# Designing a minibinder for a peptide alpha-N-acetyltransferase

How does a small protein grip a surface where an exposed strand edge runs between patches of greasy and charged side chains? Backbone groups need hydrogen-bond partners, nonpolar groups need cover of a suitable shape, and charges need water or an opposite charge. This is the problem posed by the peptide alpha-N-acetyltransferase of Algoriphagus yeomjoeni, whose sequence here may represent one domain.

Target sequence: MAGMVTCSVEHEVGKIGLIAVAEKYQGQGWGKKLVKAAEYKCYQAGAKEMLIPTQETNLPACKLYQSLGYTSAQRGHVYHWWKS

Starting binder, 94 residues: GPEPEAAPPRPRRRRVLVERGPDGSITIIIVDDEGEEEDEEESRRELLRFFRRQIDRLARRSRDPEYARTLYSFLDAFARAGLRSPNEVITFLN

Structure prediction before any mutation:
């Protein structure tokens, strides 16, 4: 097992709660795979946007989310929208 | 106004679906059907116990001590993060 992610959907907003990658698998693209898995599950459950609460000081995570098209909408939160 | 008395109170239901992907991923979906009077703290403890049972099953199938150690570290991380939503989806990638 390389990693895990948790997510939920409320009022058509998907939210990631936890992302973890085992140390020996870090730096191999598993973070991207986990976010995409959560996005797919949230999309199937009716989400129209994704929210990832994260701290600004977590630079590796912020770089990951930016590479996936997430933008900072307010301090400590990043959002991604699917075009309708 | 007063509530009409209906059938006996229904038991709280928690449904758990376990999906296996073709890529070896495992997804656990936890859905609460009735959470009106549910103690949030107790519900969180029940979910953690349920999640632990799934982790124990996976660890027992493994012959790799590092794999089992990794599973328990994810359980610990999940317990510390807590549950924030009534419907949780947990996905593991192998």
């Amino acid at each position: 097992m390389a990693g895990m992610v948790t997510c939920s959907v409320e009022h058509e907003v998907g939210k990631i709660g936890l992302i973890a990658v085992a140390e020996k698998y870090q730096g191999q693209g598993w973070g991207k795979k986990l976010v995409k898995a959560a996005e797919y599950k949230c999309y199937q459950a009716g989400a129209k946007e994704m929210l990832i609460p994260t701290q600004e000081t977590n630079l590796p995570a912020c770089k990951l989310y930016q590479s996936l098209g997430y933008t900072s909408a307010q301090r400590g939160h990043v959002y991604h929208w699917w075009k309708s | 106004g007063p509530e009409p008395e209906a059938a006996p109170p229904r038991p709280r239901r928690r449904r758990v679906l376990v999906e296996r992907g073709p890529d070896g991923s495992i997804t656990i979906i936890i859905v609460d059907d009735e959470g009106e009077e549910e103690d949030e703290e107790e519900s969180r403890r029940e979910l953690l116990r349920f999640f632990r049972r799934q982790i124990d099953r996976l660890a027992r199938r493994s012959r790799d001590p590092e794999y089992a150690r990794t599973l328990y570290s994810f359980l610990d991380a999940f317990a510390r993060a807590g549950l924030r939503s009534p419907n949780e989806v947990i996905t593991f990638l192998n």

All structures and binding effects described here come from computer prediction, and none from laboratory measurement.

At the start, the binder's third strand pairs with the target's backbone between A2 and C7, while its second helix covers neighboring side chains. A script chooses the changes, always in the binder, and each variant is built from and compared with the running best.

## 1. What do F78->H and L93->A do together?

Binder F78, in the second helix, rests on target T6 and L18. L93, in the third strand, makes backbone hydrogen bonds to target A2 and G3 and leans against W30, K33 and L34. Predicted binding is weaker, with no reliable placement of the binder. Both changes reduce nonpolar surface, which may explain the loss, but their effects cannot be separated.

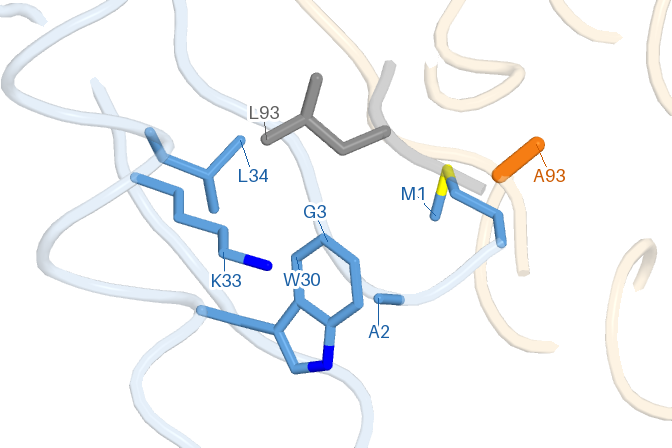
L93->A near target W30, K33 and L34, with the old side chain gray, the new one orange and target residues blue. In every panel, a dashed line is a polar contact in that particular model; only those that persist from model to model count as bonds in the text.

## 2. How does the binder respond to E19->S and V89->A?

E19, in the binder's first strand, forms a salt bridge with target K41. V89, in the third, touches K41 and C7 and pairs with the C7 backbone. The variant has weaker predicted binding and an uncertain pose. Serine lacks the charge and alanine covers less surface, so either could loosen the hold around target K41.

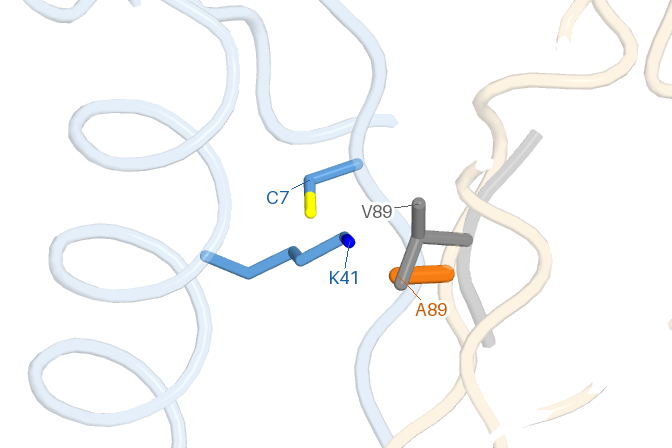
V89->A beside target C7 and K41.

## 3. What comes of F74->L with F92->V?

Binder F74, in the second helix, spreads over target M1, G3, M4, A20, V21 and A22, while F92 in the third strand meets M1 and M4. Binding is predicted to be weaker, and no dependable complex emerges. The smaller side chains may leave gaps where the two rings lay.

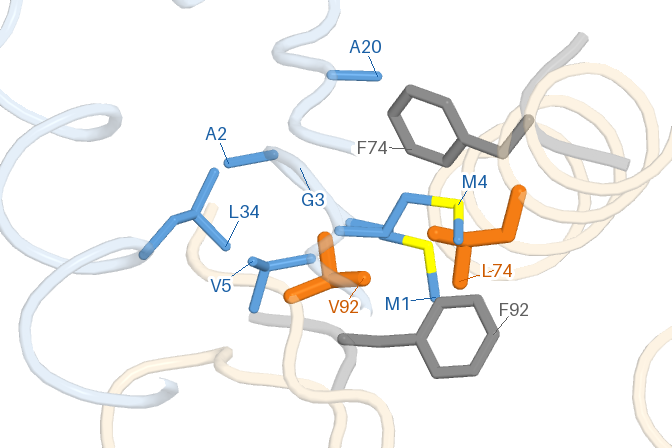
F74->L and F92->V laid onto the earlier pose, near target M1, G3, M4 and A20.

## 4. What happens with Y67->L and F92->K?

Y67, in the binder's second helix, contacts target M1, and F92 contacts both M1 and M4. Predicted binding comes out weaker, with the binder's position unresolved. A charged lysine is plausibly a poor partner for methionines, though the leucine may contribute too.

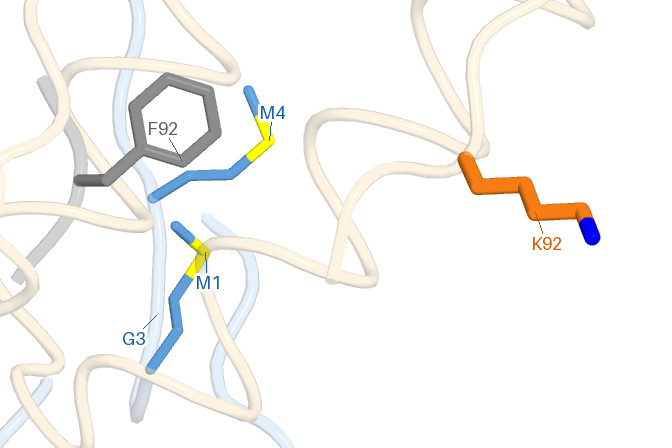
F92->K laid onto the earlier pose, near target M1, G3 and M4.

## 5. How do Y67->T and V89->I fare?

Binder Y67 lies against target M1, and V89 sits by target C7 and K41. Predicted binding is far stronger, and this variant becomes the running best.

T67 only grazes target M1, while I89 keeps valine's contacts and backbone pairing. Elsewhere, binder I90 reaches target M4, L93 reaches target A37, and N94 hydrogen-bonds to the target's M1 backbone. Isoleucine suits a strand and adds a carbon that may improve the fit, but neither change can claim the gain alone.

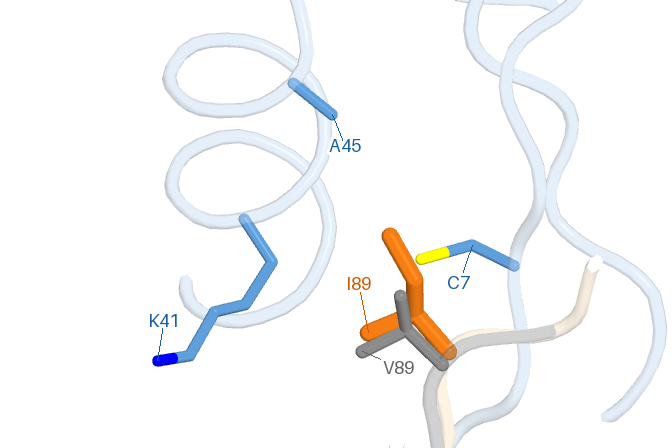
V89->I with target C7, K41 and A45.

## 6. What is the effect of S62->T?

S62, in the binder's first helix, has no lasting contact with the target. The change gives stronger predicted binding and joins Y67->T and V89->I in the running best. T62 makes no lasting contact either, so the interface offers no explanation.

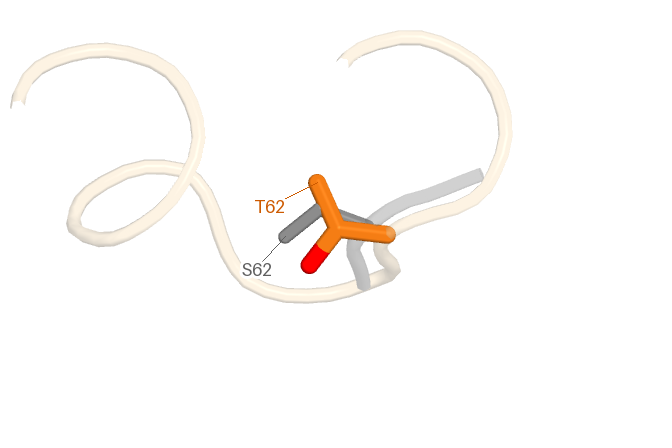
S62->T, with no target residue close enough to be drawn.

## 7. What does F78->W do?

Binder F78 covers target T6 and L18. With tryptophan, predicted binding is far weaker and the complex cannot be placed with confidence. The larger double ring may not fit the space that phenylalanine occupies.

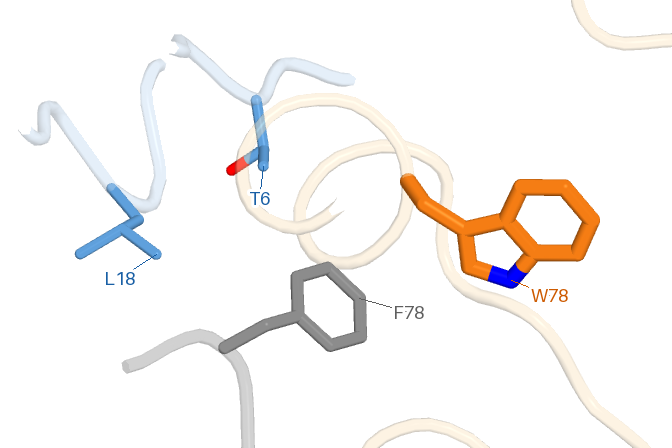
F78->W laid onto the earlier pose, beside target T6 and L18.

## 8. How does F51->Y fare?

F51 reaches from the binder's first helix to target M4. Far weaker predicted binding follows, with no trustworthy pose. Tyrosine adds only a hydroxyl, which may crowd its neighbors or be buried without a hydrogen-bond partner.

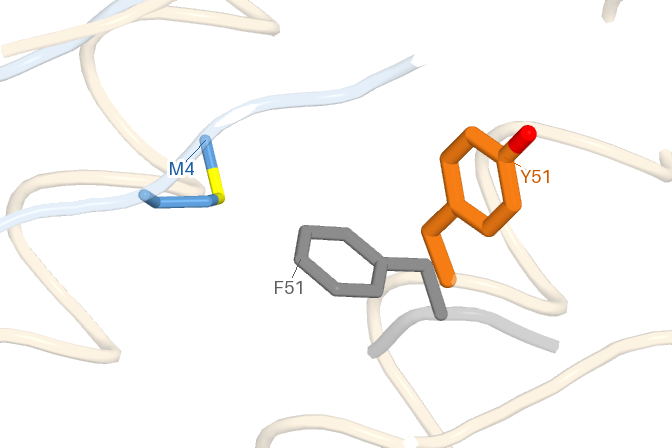
F51->Y laid onto the earlier pose, beside target M4.

## 9. What follows from F78->Q and E88->N?

Binder F78 sits against target T6 and L18, whereas E88, in the third strand, only brushes target T6, C7 and S8. Predicted binding is far weaker, and the pose is unsettled. Replacing a nonpolar ring with a flexible amide is a likely cause, although the asparagine's share is unknown.

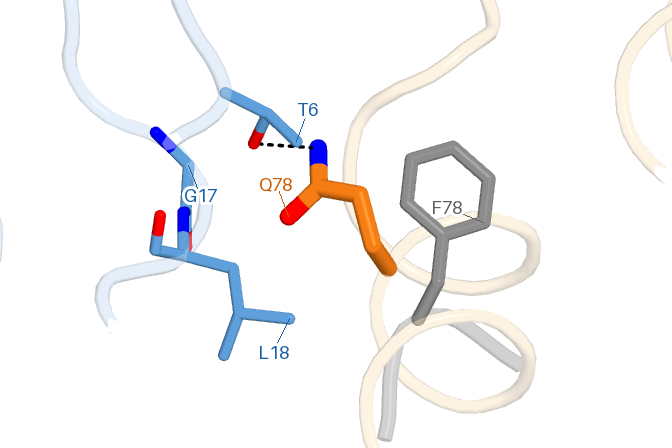
F78->Q near target T6, G17 and L18.

## 10. What happens with N87->L?

N87, in the binder's third strand, lies at the fringe of target C7 and S8. The variant's predicted binding is far weaker. L87 skims target T6 and C7, while binder L93 loses target A37 and N94 loses its bond to target M1. Asparagine may support a local backbone shape that aligns the strand, but its slight contacts do not explain so large an effect.

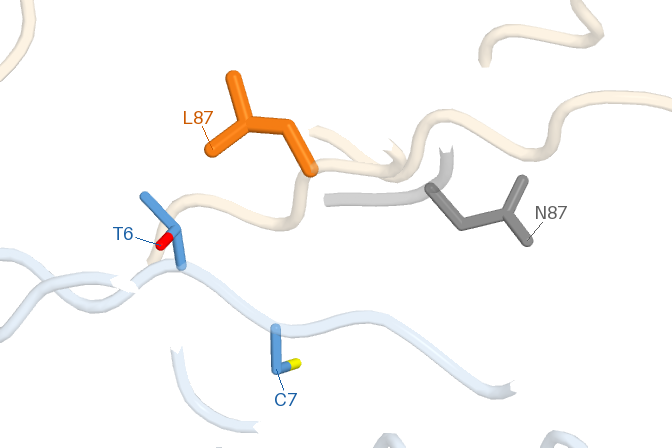
L87 from N87->L near target T6 and C7, with the old binder laid onto the new pose.

## 11. How does the interface respond to L93->F?

Binder L93 nestles against target W30, K33, L34 and A37 and pairs with the A2 and G3 backbone. Binding is predicted to be far weaker. F93 retains the pairing and most neighbors but loses target K33, and binder N94 no longer bonds to target M1. A flat, bulky ring probably fits this helical surface less well than leucine.

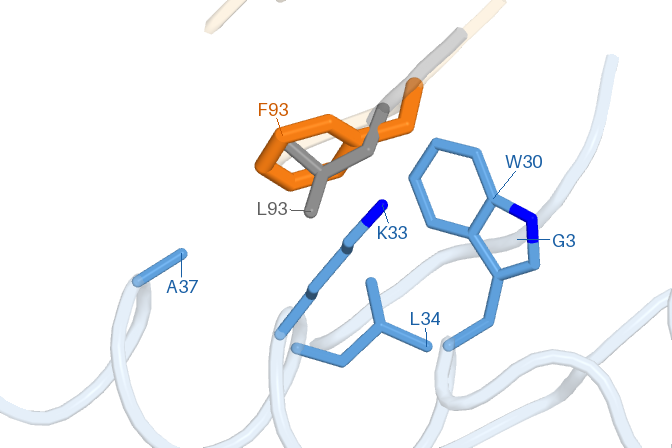
L93->F among target W30, K33, L34 and A37.

## 12. What comes of F78->L?

The ring of binder F78 spans target T6 and L18. Leucine makes predicted binding far weaker. The binder shifts, and L78 touches target M4 and L18 instead. Binder L83, L93 and N94 lose their links to target G17, A37 and M1, respectively. Since histidine, tryptophan and glutamine also appear in weaker-scoring predictions, this position seems to need phenylalanine's shape as well as its nonpolar character.

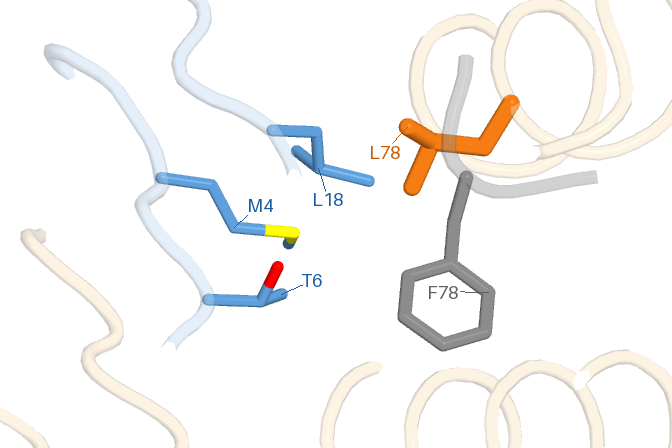
F78->L with target M4, T6 and L18.

## 13. What do F74->Q and N94->F do together?

Binder F74 covers target M1, G3, M4, A20 and A22, and the terminal N94 hydrogen-bonds to the target's M1 backbone. Predicted binding turns far weaker, with no credible placement. Glutamine is probably poor cover for this largely nonpolar patch, and phenylalanine lacks asparagine's hydrogen-bonding side chain, so either change could matter.

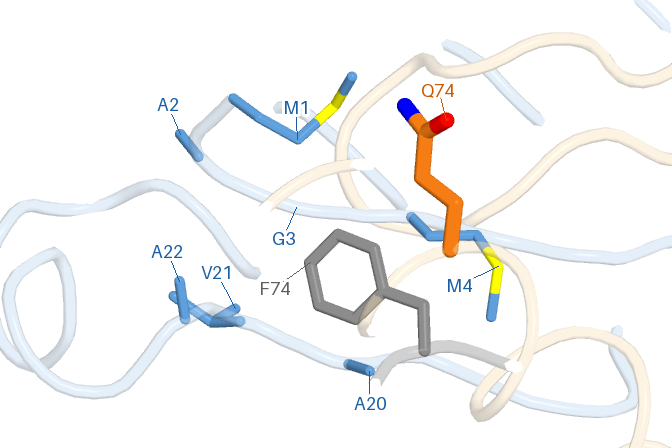
F74->Q laid onto the earlier pose, near target M1, G3, M4, A20 and A22.

## 14. What is the effect of I89->N?

Binder I89 pairs with the target's C7 backbone and presses against C7 and K41. Here predicted binding is far weaker. The pose moves, N89 holds no persistent contact, and binder I90 and L93 lose target M4 and A37, respectively. Asparagine is polar and less suited to strands, so a branched nonpolar side chain probably helps keep the backbone pairing in place.

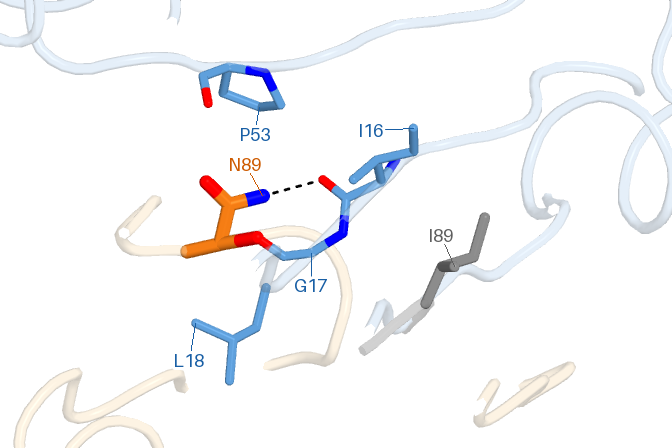
I89->N with target I16, G17, L18 and P53, the old binder laid onto the new pose.

## 15. How do E66->D and L93->I fare?

E66, in the binder's second helix, forms a salt bridge with target K24, and L93 touches target W30, K33, L34 and A37. The pair yields far weaker predicted binding. D66 has no sustained contact, while I93 keeps its backbone bonds but loses target K33 and A37. Aspartate's shorter reach and isoleucine's branching nearer the backbone could each be responsible.

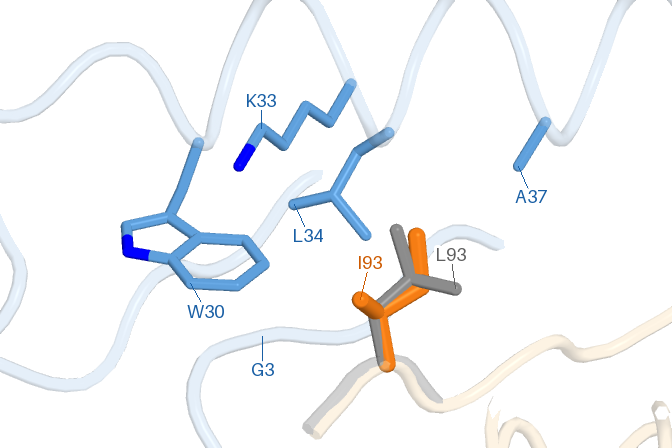
L93->I among target W30, K33, L34 and A37.

## 16. What happens with F74->L and E88->K?

Binder F74 lies across the patch around target M4 and A20, and E88 makes only glancing contact with target T6, C7 and S8. Predicted binding is far weaker, and the binder's placement is doubtful. The charge reversal may matter, but every variant lacking F74 has lost its pose, suggesting that the broad ring is needed. Each, however, carries a second change.

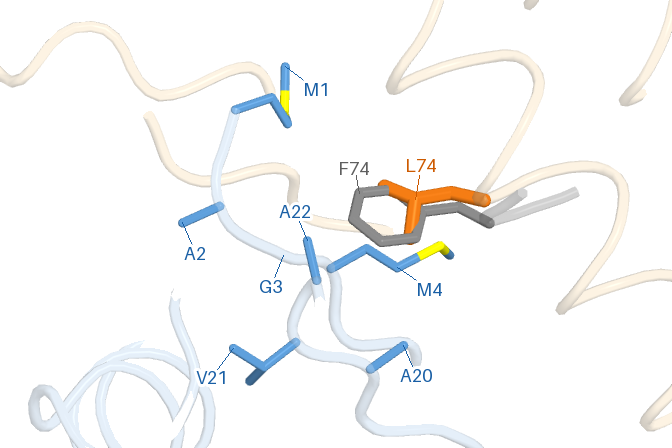
F74->L near target M1, G3, M4, A20 and A22.

## 17. What follows from L83->E and N94->E?

L83, in a binder loop, touches target T6 and G17, and N94 bonds to the target's M1 backbone. The result is far weaker predicted binding. In a shifted pose, E83 keeps only target G17, E94 just grazes target M1, and binder L93 loses target A37. A charge may be ill suited to the space by target T6, though the two glutamates are not tested separately.

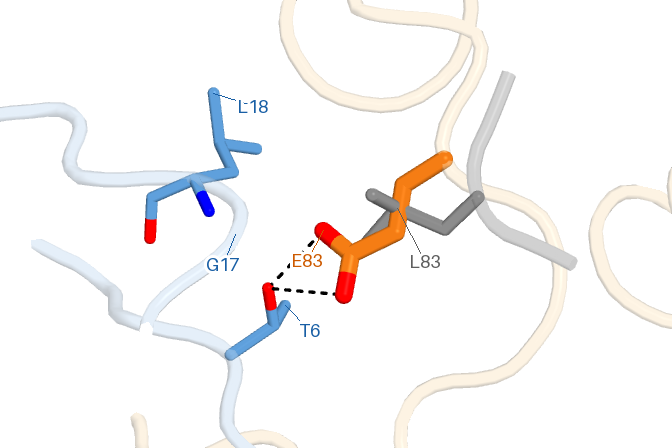
L83->E near target T6, G17 and L18.

## 18. What do L83->I and E88->L do together?

Binder L83 meets target T6 and G17, while E88 sits at the margin of target T6, C7 and S8. Predicted binding is stronger, and both changes enter the running best.

I83 touches target T6 but not G17, and L88 lightly brushes target T6 and C7. Binder N94 loses its bond to target M1, so that bond appears dispensable. Removing a charge beside the paired strands might help, but the contacts do not explain the gain or show which change provides it.

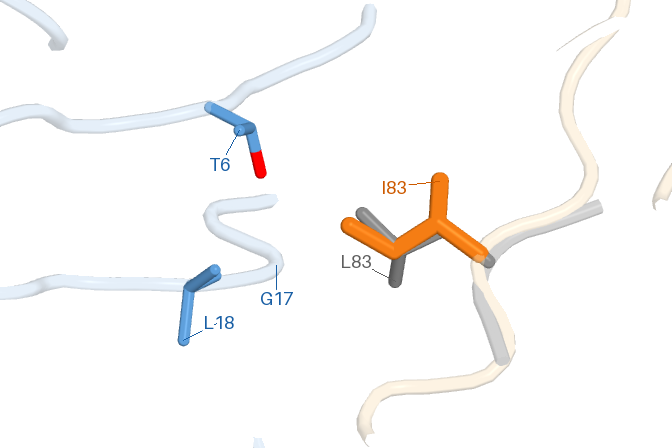
L83->I near target T6, G17 and L18.

## 19. How do A77->L and T91->F fare?

A77, in the binder's second helix, is marginally in contact with target L18. T91, in the third strand, pairs with the target's V5 backbone. Binding is predicted to be weaker, so the running best stands.

The pose shifts: F91 touches target M4 but loses the V5 pairing, and L77 skims target L18 and A20. Binder T70, L71 and F74 all leave target M1, while T70, F74 and A81 gain target A22, A2 and L18, respectively. The added bulk may push the binder out of alignment, at a cost the new contacts do not repay.

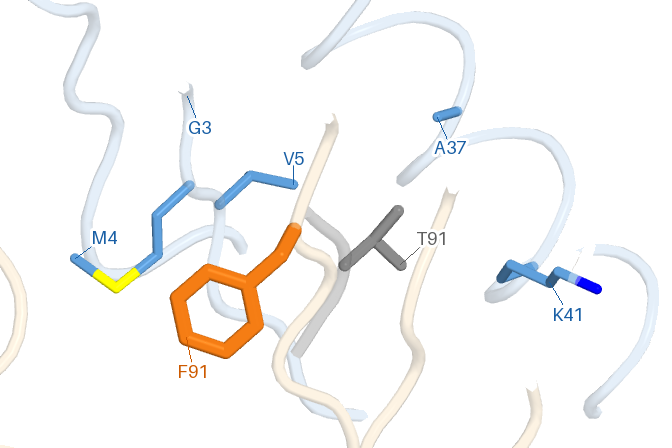
T91->F near target G3, M4, V5, A37 and K41.

## Which design is best overall?

Variant 18 is best, carrying S62->T, Y67->T, L83->I, E88->L and V89->I. Its predicted binding is far stronger than that of the starting binder, and its interface is modelled with confidence.

Final sequence: GPEPEAAPPRPRRRRVLVERGPDGSITIIIVDDEGEEEDEEESRRELLRFFRRQIDRLARRTRDPETARTLYSFLDAFARAGIRSPNLIITFLN

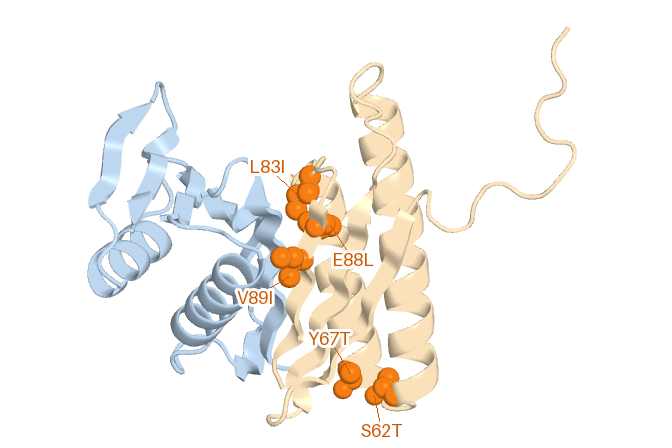
The final complex, with the target pale blue, the binder pale orange and side chains that differ from the start as orange spheres.

## What does this target want from a binder?

The predictions favor a strand paired with the target's exposed edge, through backbone bonds from binder I89 to target C7, T91 to V5, and L93 to A2 and G3. Position 89 suits a branched nonpolar side chain against target C7 and K41, with binder E19 supplying an opposite charge for that lysine. Position 93 suits leucine against target W30, K33, L34 and A37.

Beside the strand, the predictions favor close-fitting nonpolar cover: binder F51 on target M4, F74 across the M1, M4 and A20 patch, F92 on M1 and M4, and F78, I83 and I90 around T6. The evidence for phenylalanine is clearest at binder positions 51 and 78, where single changes test it. They also favor keeping binder N87 and T62, for reasons the contacts leave unclear.

The changes to avoid, by these predictions, are polar or charged groups at the nonpolar contacts, larger rings where the fit is already close, and bulk that disturbs the strand pairing. Even a chemically similar replacement can make predicted binding far weaker.